Researcher: The surface to be covered on this FCD domain-containing protein is a patch of helices and an adjoining loop, with hydrophobic side chains among several arginines and a lysine. The binder is an 80-residue minibinder with three helices.

The target sequence is MTDIMTMLTTLRRPRLLIRAARFGLNDYNRNRDLKRLTRSLTTPSPERALSTLIEEEARLEETRRAGDASYSVKRHVELLIAVMGEARLLPPKQRTA

The starting design is SVEAEEAAFARLVEGAPDKGSAELVERILRVARREIRAAERAGRYRLAAIYREEYAEYERFKGIYERAERRERRRKGLGQ

Structure prediction before any mutation:
Amino acid sequence: MTDIMTMLTTLRRPRLLIRAARFGLNDYNRNRDLKRLTRSLTTPSPERALSTLIEEEARLEETRRAGDASYSVKRHVELLIAVMGEARLLPPKQRTA
Amino acid sequence: SVEAEEAAFARLVEGAPDKGSAELVERILRVARREIRAAERAGRYRLAAIYREEYAEYERFKGIYERAERRERRRKGLGQ
Repeated sequence: MTDIMTMLTTLRRPRLLIRAARFGLNDYNRNRDLKRLTRSLTTPSPERALSTLIEEEARLEETRRAGDASYSVKRHVELLIAVMGEARLLPPKQRTA
Repeated sequence: SVEAEEAAFARLVEGAPDKGSAELVERILRVARREIRAAERAGRYRLAAIYREEYAEYERFKGIYERAERRERRRKGLGQ
């Protein structure tokens, strides 16, 4: 989980994608969306969902960088929406001594 | 209105299976154009340049998606 939070703070994705994902975040519904996005039979916990979503997003980003015709902007925006939505459900990381 | 904007965005996402990625990219390009103008008006020319590079990238993907769709129509025998 600590590595997932570190990844969220260092994501280097196009600003246009993040902007589009922020527009879509208002309509995000984890009970409706996560099973499809994570290809799971049941709605996963936020930590499990986030781990899977980040892996899927990273694979998709590789296709974007390669200019591959299999790259899906729609799926990329959907994955980023879900990452943002699930990250908000996690406790803030606290720095204590 | 907020409800109207959300409905329009949802419609664009739902339409994606037919021409969805190209249509979503067009919406992203409209947002990018707005952001470029805003950055230039504020004198933020590096930020504007970043958005212009991204704009060009997504324009190329729009072309890729359109060509792939045309190829798929030919394979289905729907070409004219």

Modeller: All the structures and binding effects here are computed, and none is measured. Each variant changes the binder and is compared with the reference, the best design so far.

Researcher: E14, in the binder's first helix, has no stable contact with the target. What does E14→L do?

Modeller: The predicted effect is strongly positive, and this variant becomes the reference. L14 rests against target V77 and I81 and makes a backbone hydrogen bond to target K74. Binder F9 and A10 also gain contacts with target L16 and A20, respectively, though some packing elsewhere is lost. Leucine probably suits this hydrophobic patch better than a charged side chain does.

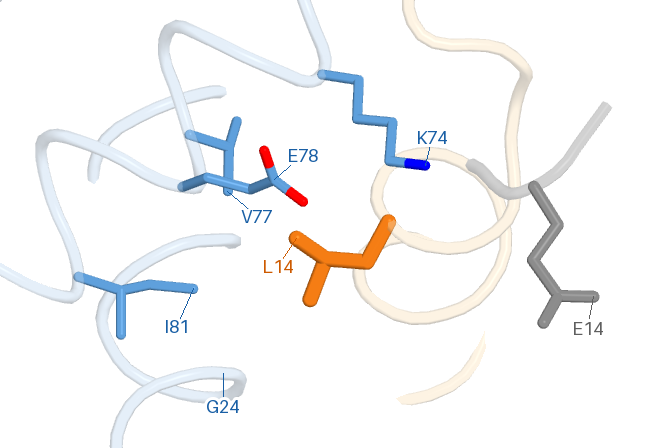
E14→L, with the old binder overlaid on the new pose, the old side chain in gray, the new in orange, and target residues including K74, V77 and I81 in blue. Throughout, dashed lines are the polar contacts of just the one model drawn; the text follows the consensus of the predictions, so the two can differ.

Researcher: In the third helix, L47 touches target R15, and F61 lies against target R64, G67 and Y71. What about L47→Y + F61→K?

Modeller: It scores far below the reference, and no reliable pose emerges. Lysine may be a poor substitute for an aromatic ring beside an arginine, but either change could be responsible.

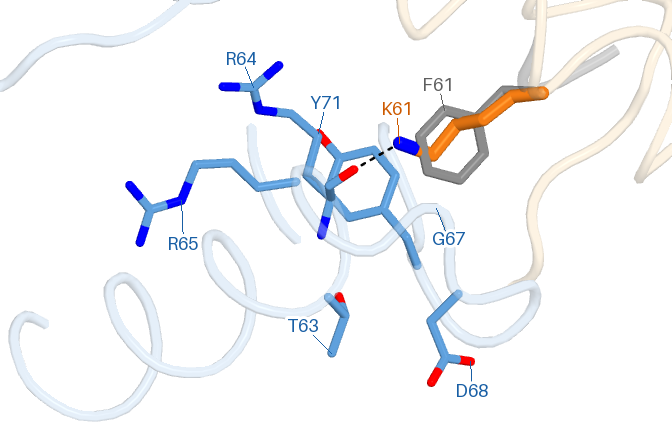
F61→K beside target R64, G67 and Y71.

Researcher: I28 in the second helix touches target V73. Y65 in the third touches target A69 and hydrogen-bonds to the backbone of target Y71. How does I28→L + Y65→Q fare?

Modeller: The pair is predicted to be deleterious. L28 meets target L16 instead, Q65 has no stable contact, and binder F9 and A10 lose their packing against target L16 and A20. Losing the tyrosine's hold on the loop may contribute, although this variant cannot separate the changes.

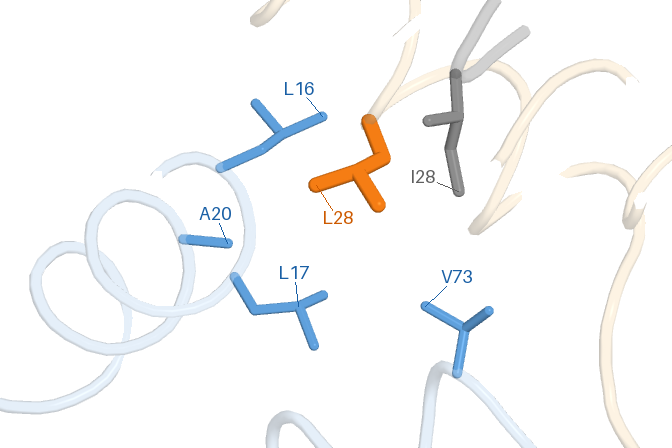
I28→L among target L16, L17, A20 and V73.

Researcher: V13 in the first helix sits against target V73, K74 and V77, while G20 in the following loop only grazes target Y71 and S72. What happens with V13→Q + G20→L?

Modeller: The predicted effect is strongly negative, and the binder cannot be placed with confidence. A polar group in the valine's largely hydrophobic site could be costly, as could a bulky leucine in the loop.

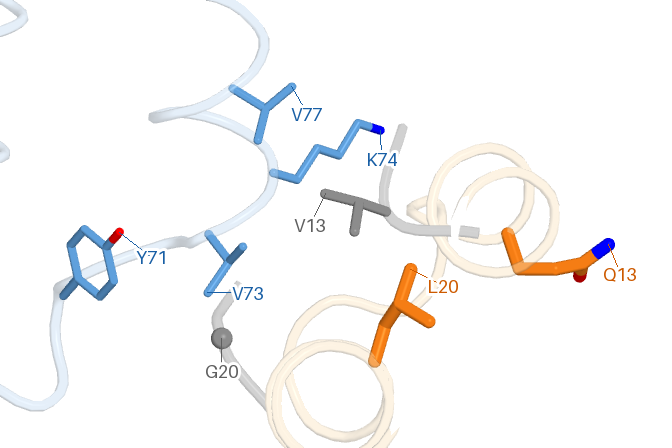
V13→Q + G20→L overlaid on the earlier pose, with target Y71, V73, K74 and V77.

Researcher: E6, in the first helix, lies against target R19 and forms a salt bridge with it. And E6→L?

Modeller: That scores below the reference. L6 still touches target R19 and reaches target F23, as does binder E3. The added packing apparently does not repay the lost charge pair.

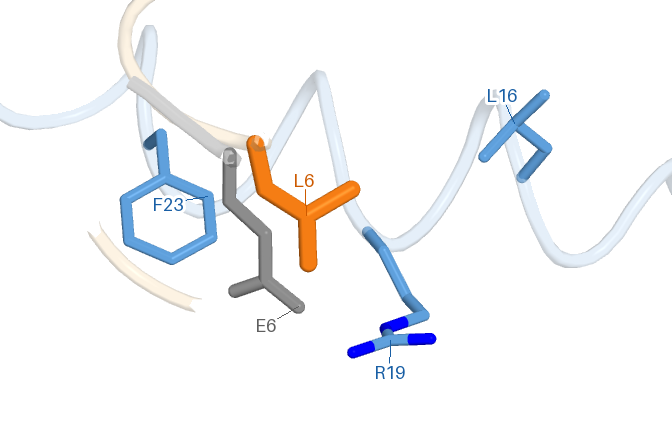
E6→L with target L16, R19 and F23.

Researcher: L14 has its contacts with target V77 and I81 and its backbone bond to target K74. What does L14→Y give?

Modeller: It is predicted to be strongly deleterious, with no dependable pose. Since leucine ranks above both glutamate and tyrosine, the site seems to favor a nonpolar side chain of moderate size.

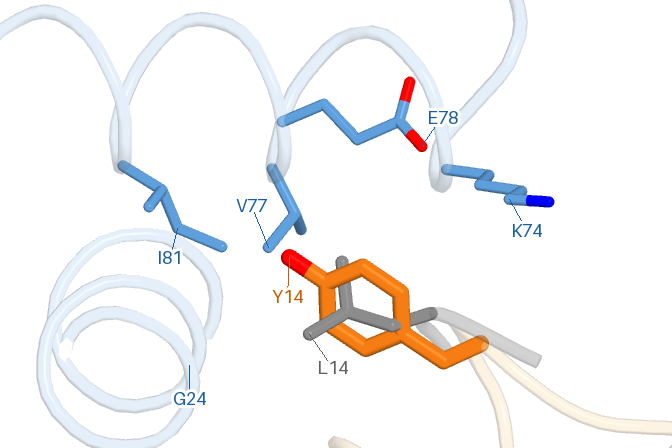
L14→Y beside target K74, V77, E78 and I81.

Researcher: What about Y65→V, where the tyrosine touches target A69 and bonds to the backbone of target Y71?

Modeller: The predicted effect is negative. V65 makes no lasting contact, and binder F61 loses its packing against target R64 and G67. Valine is probably too short to reach the loop, and its side chain cannot form a hydrogen bond.

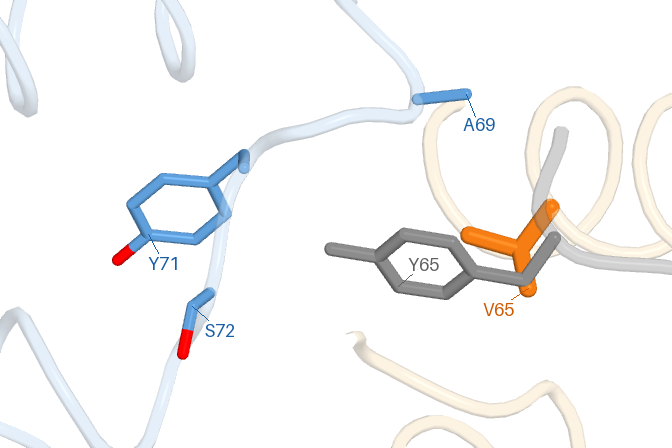
Y65→V with target A69, Y71 and S72.

Researcher: A68, further along the third helix, just brushes target A69. How does A68→Y compare?

Modeller: It scores far below the reference. Y68 does pack against target A69, so the contacts do not explain the drop.

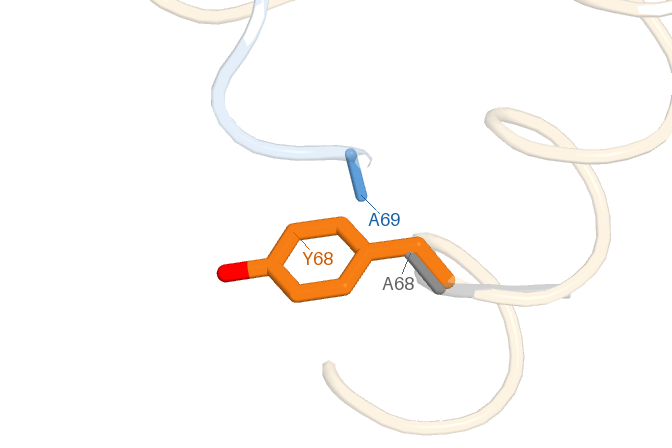
A68→Y next to target A69.

Researcher: P17, in the binder's loop, makes only a glancing contact with target K74. What follows from P17→D?

Modeller: The change is predicted to be strongly deleterious. D17 hardly touches that lysine either, and binder L14 loses its backbone bond to it. Proline may help by holding the loop in shape.

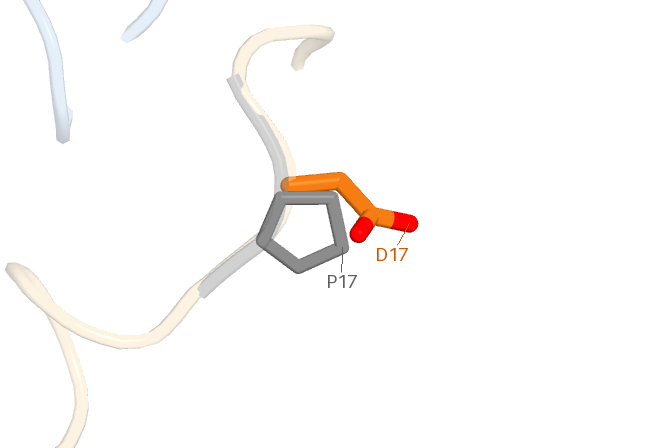
P17→D, with no target residue close enough to be drawn.

Researcher: In the same loop, D18 makes a backbone hydrogen bond to target S72 and a salt bridge with target K74, and lies near the like-charged target E78. G20 skims target Y71 and S72. What about D18→L + G20→P?

Modeller: The predicted effect is positive, so both changes join L14 in the reference. L18 keeps the backbone bond and leans on target R75, while P20 settles against target Y71 and S72. Added packing, relief of repulsion and a stiffer loop may together outweigh the lost salt bridge, but neither change can be credited alone.

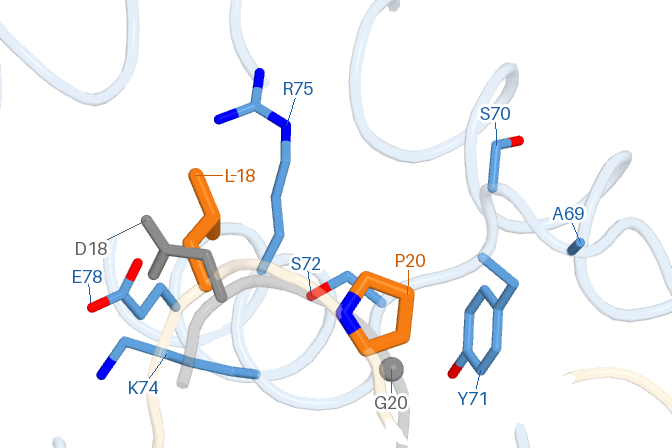
D18→L + G20→P with target Y71, S72, K74, R75 and E78.

Researcher: F9 in the first helix covers target L16 and A20, and I50 in the third touches target R15. How does F9→V + I50→E do?

Modeller: It scores below the reference. E50 forms a salt bridge with target R15, but V9 retains only the contact with target L16. Binder E6 also loses its bridge to target R19, and binder L14 leaves target V77. The smaller residue at position 9 may unsettle the first helix, though its share of the effect is uncertain.

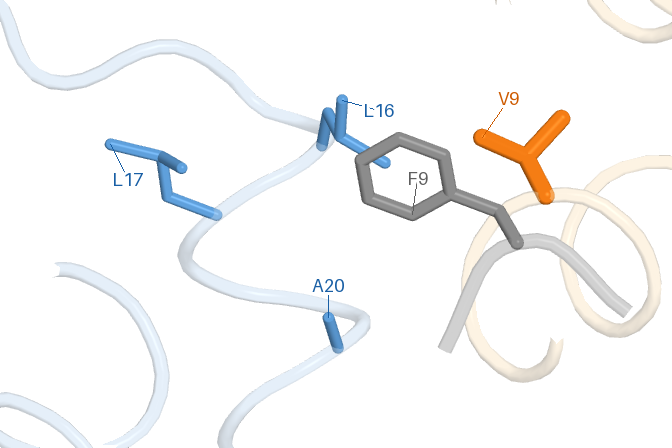
F9→V beside target L16, L17 and A20.

Researcher: Y65 still touches target A69 and bonds to the backbone of target Y71. What does Y65→Q do by itself?

Modeller: The predicted effect is strongly negative, and there is no reliable pose. Glutamine can form hydrogen bonds, so the ring's shape and reach probably matter too. The earlier pairing with I28→L cost less, but it had a different reference, so it does not show that L28 compensates.

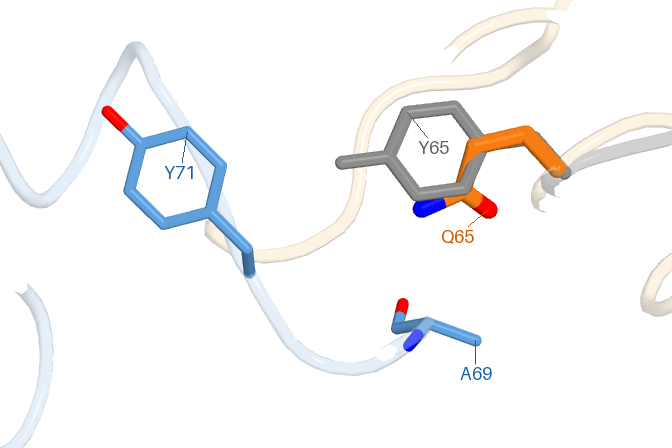
Y65→Q overlaid on the earlier pose, with target A69 and Y71.

Researcher: And F61→L + Y65→Q, replacing that tyrosine along with the ring that lies against target R64, G67 and Y71?

Modeller: This variant scores far below the reference, and its placement is uncertain. Y65→Q alone already does that, so little can be inferred about leucine at position 61.

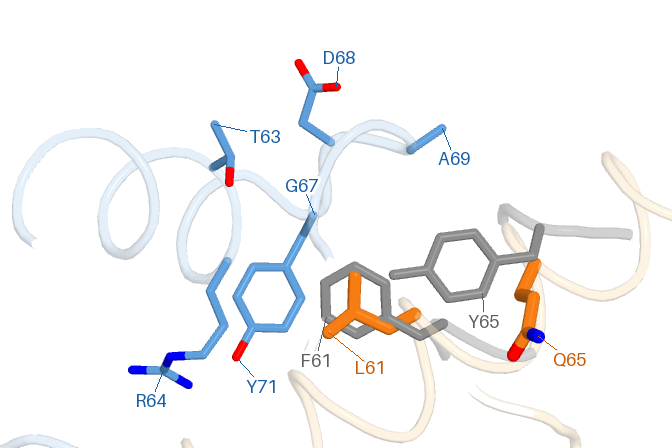
F61→L + Y65→Q with target R64, G67, A69 and Y71.

Researcher: E35, in the second helix, has no stable target contact in the current reference. What does E35→I do?

Modeller: It is predicted to be beneficial and is carried into the reference. I35 reaches target L16, and binder Y51 gains packing and a hydrogen bond with target R15, although binder Y55 loses touch with target L16. A branched hydrocarbon probably makes a better neighbor for that leucine than a carboxylate does.

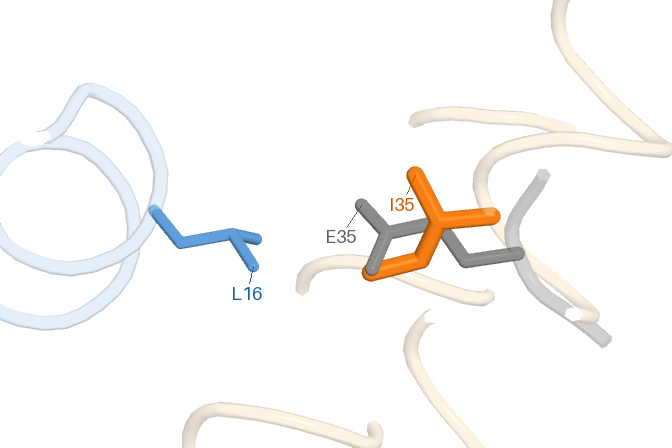
E35→I next to target L16.

Researcher: E57, in the third helix, lies along target R64 and forms a salt bridge with it. What about E57→Q?

Modeller: The change is predicted to be about neutral, and the reference keeps E57. Q57 hydrogen-bonds to the same arginine, which suggests that an uncharged polar partner is enough.

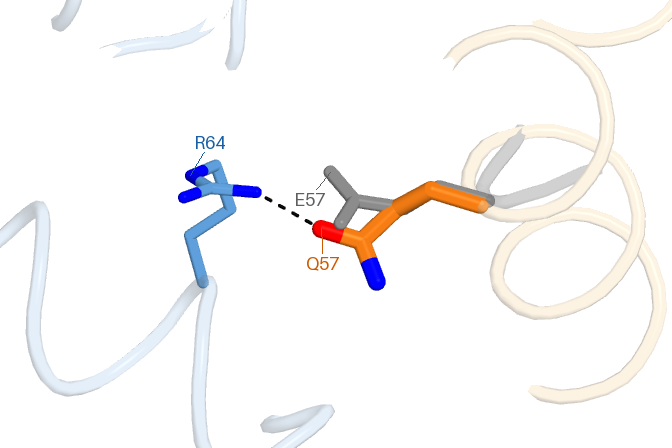
E57→Q next to target R64.

Researcher: How does F9→T fare, where the ring covers target L16 and A20?

Modeller: Its predicted effect is negative. T9 touches only target L16, and binder I35 loses its contact with that residue, while binder E6 gains a salt bridge with target R15. Both threonine and valine miss target A20, so a large hydrophobic side chain seems preferable here.

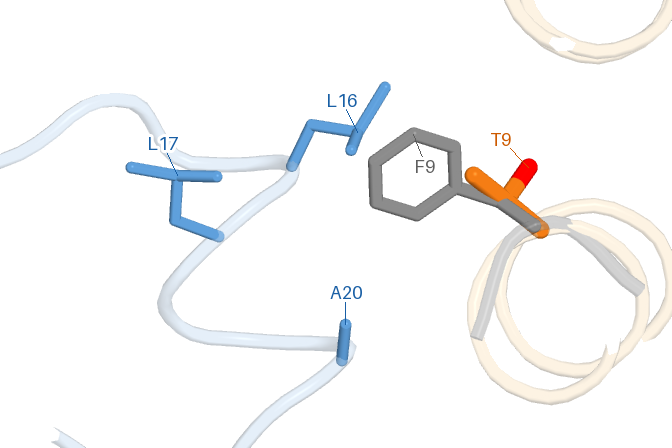
F9→T beside target L16, L17 and A20.

Researcher: E54, in the third helix, touches target P14 and R15 and hydrogen-bonds to the backbone of target R15 and L16. What happens with E54→Y?

Modeller: It scores far below the reference. Y54 touches target L16 and bonds to its backbone, but the bond to target R15 is gone. The pose shifts, and binder F9 and A10 lose packing. A carboxylate suits the exposed backbone NH groups at the start of a helix, and a bulky tyrosine probably cannot cap them in the same way.

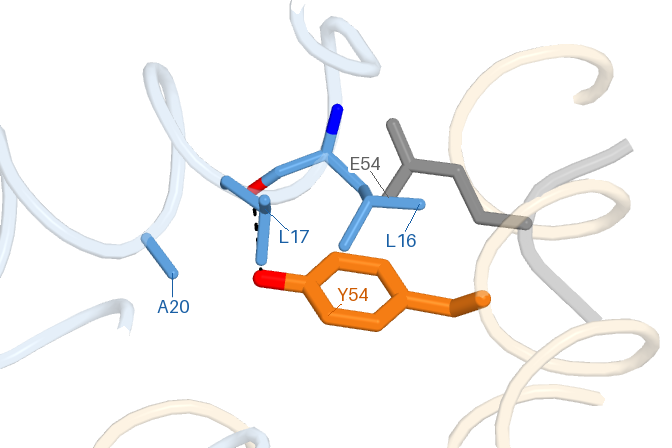
E54→Y, with the old binder overlaid on the new pose, beside target L16, L17 and A20.

Researcher: Which design ranks highest overall?

Modeller: The one carrying E14→L + D18→L + G20→P + E35→I. It scores far above the starting design, and its interface is predicted with confidence.

Its sequence is SVEAEEAAFARLVLGAPLKPSAELVERILRVARRIIRAAERAGRYRLAAIYREEYAEYERFKGIYERAERRERRRKGLGQ

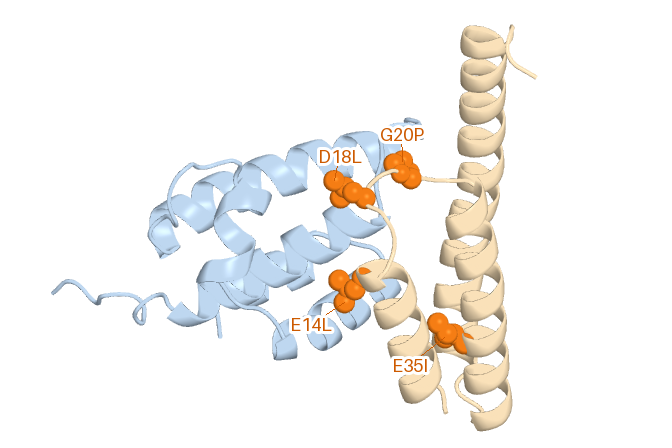
The whole final complex, with the target in pale blue, the binder in pale orange and the side chains that differ from the start as orange spheres.

Researcher: What does this target want from a binder?

Modeller: The predictions favor well-fitted hydrophobic side chains over the target's helices. That means a large one such as binder F9 on target L16 and A20, and aliphatic ones elsewhere: V13 and L14 across target V73, V77 and I81, and I35 on target L16. In the binder's loop, they favor keeping P17 and pairing L18 with P20, with backbone hydrogen bonds to target S72 and K74.

On the third helix, they favor E54 against the backbone of target R15 and L16, and Y65 on the target's loop. Binder F61 lies on that loop too, though no variant isolates its contribution. As partners for target R19 and R64, they favor glutamate at binder position 6 and either glutamate or glutamine at 57.

They disfavor smaller side chains at binder positions 9 and 65, tyrosine at 14, 54 or 68, and trading the salt bridge at 6 for leucine packing. A new contact alone does not ensure better predicted binding, so each change is best judged along with what it disturbs elsewhere.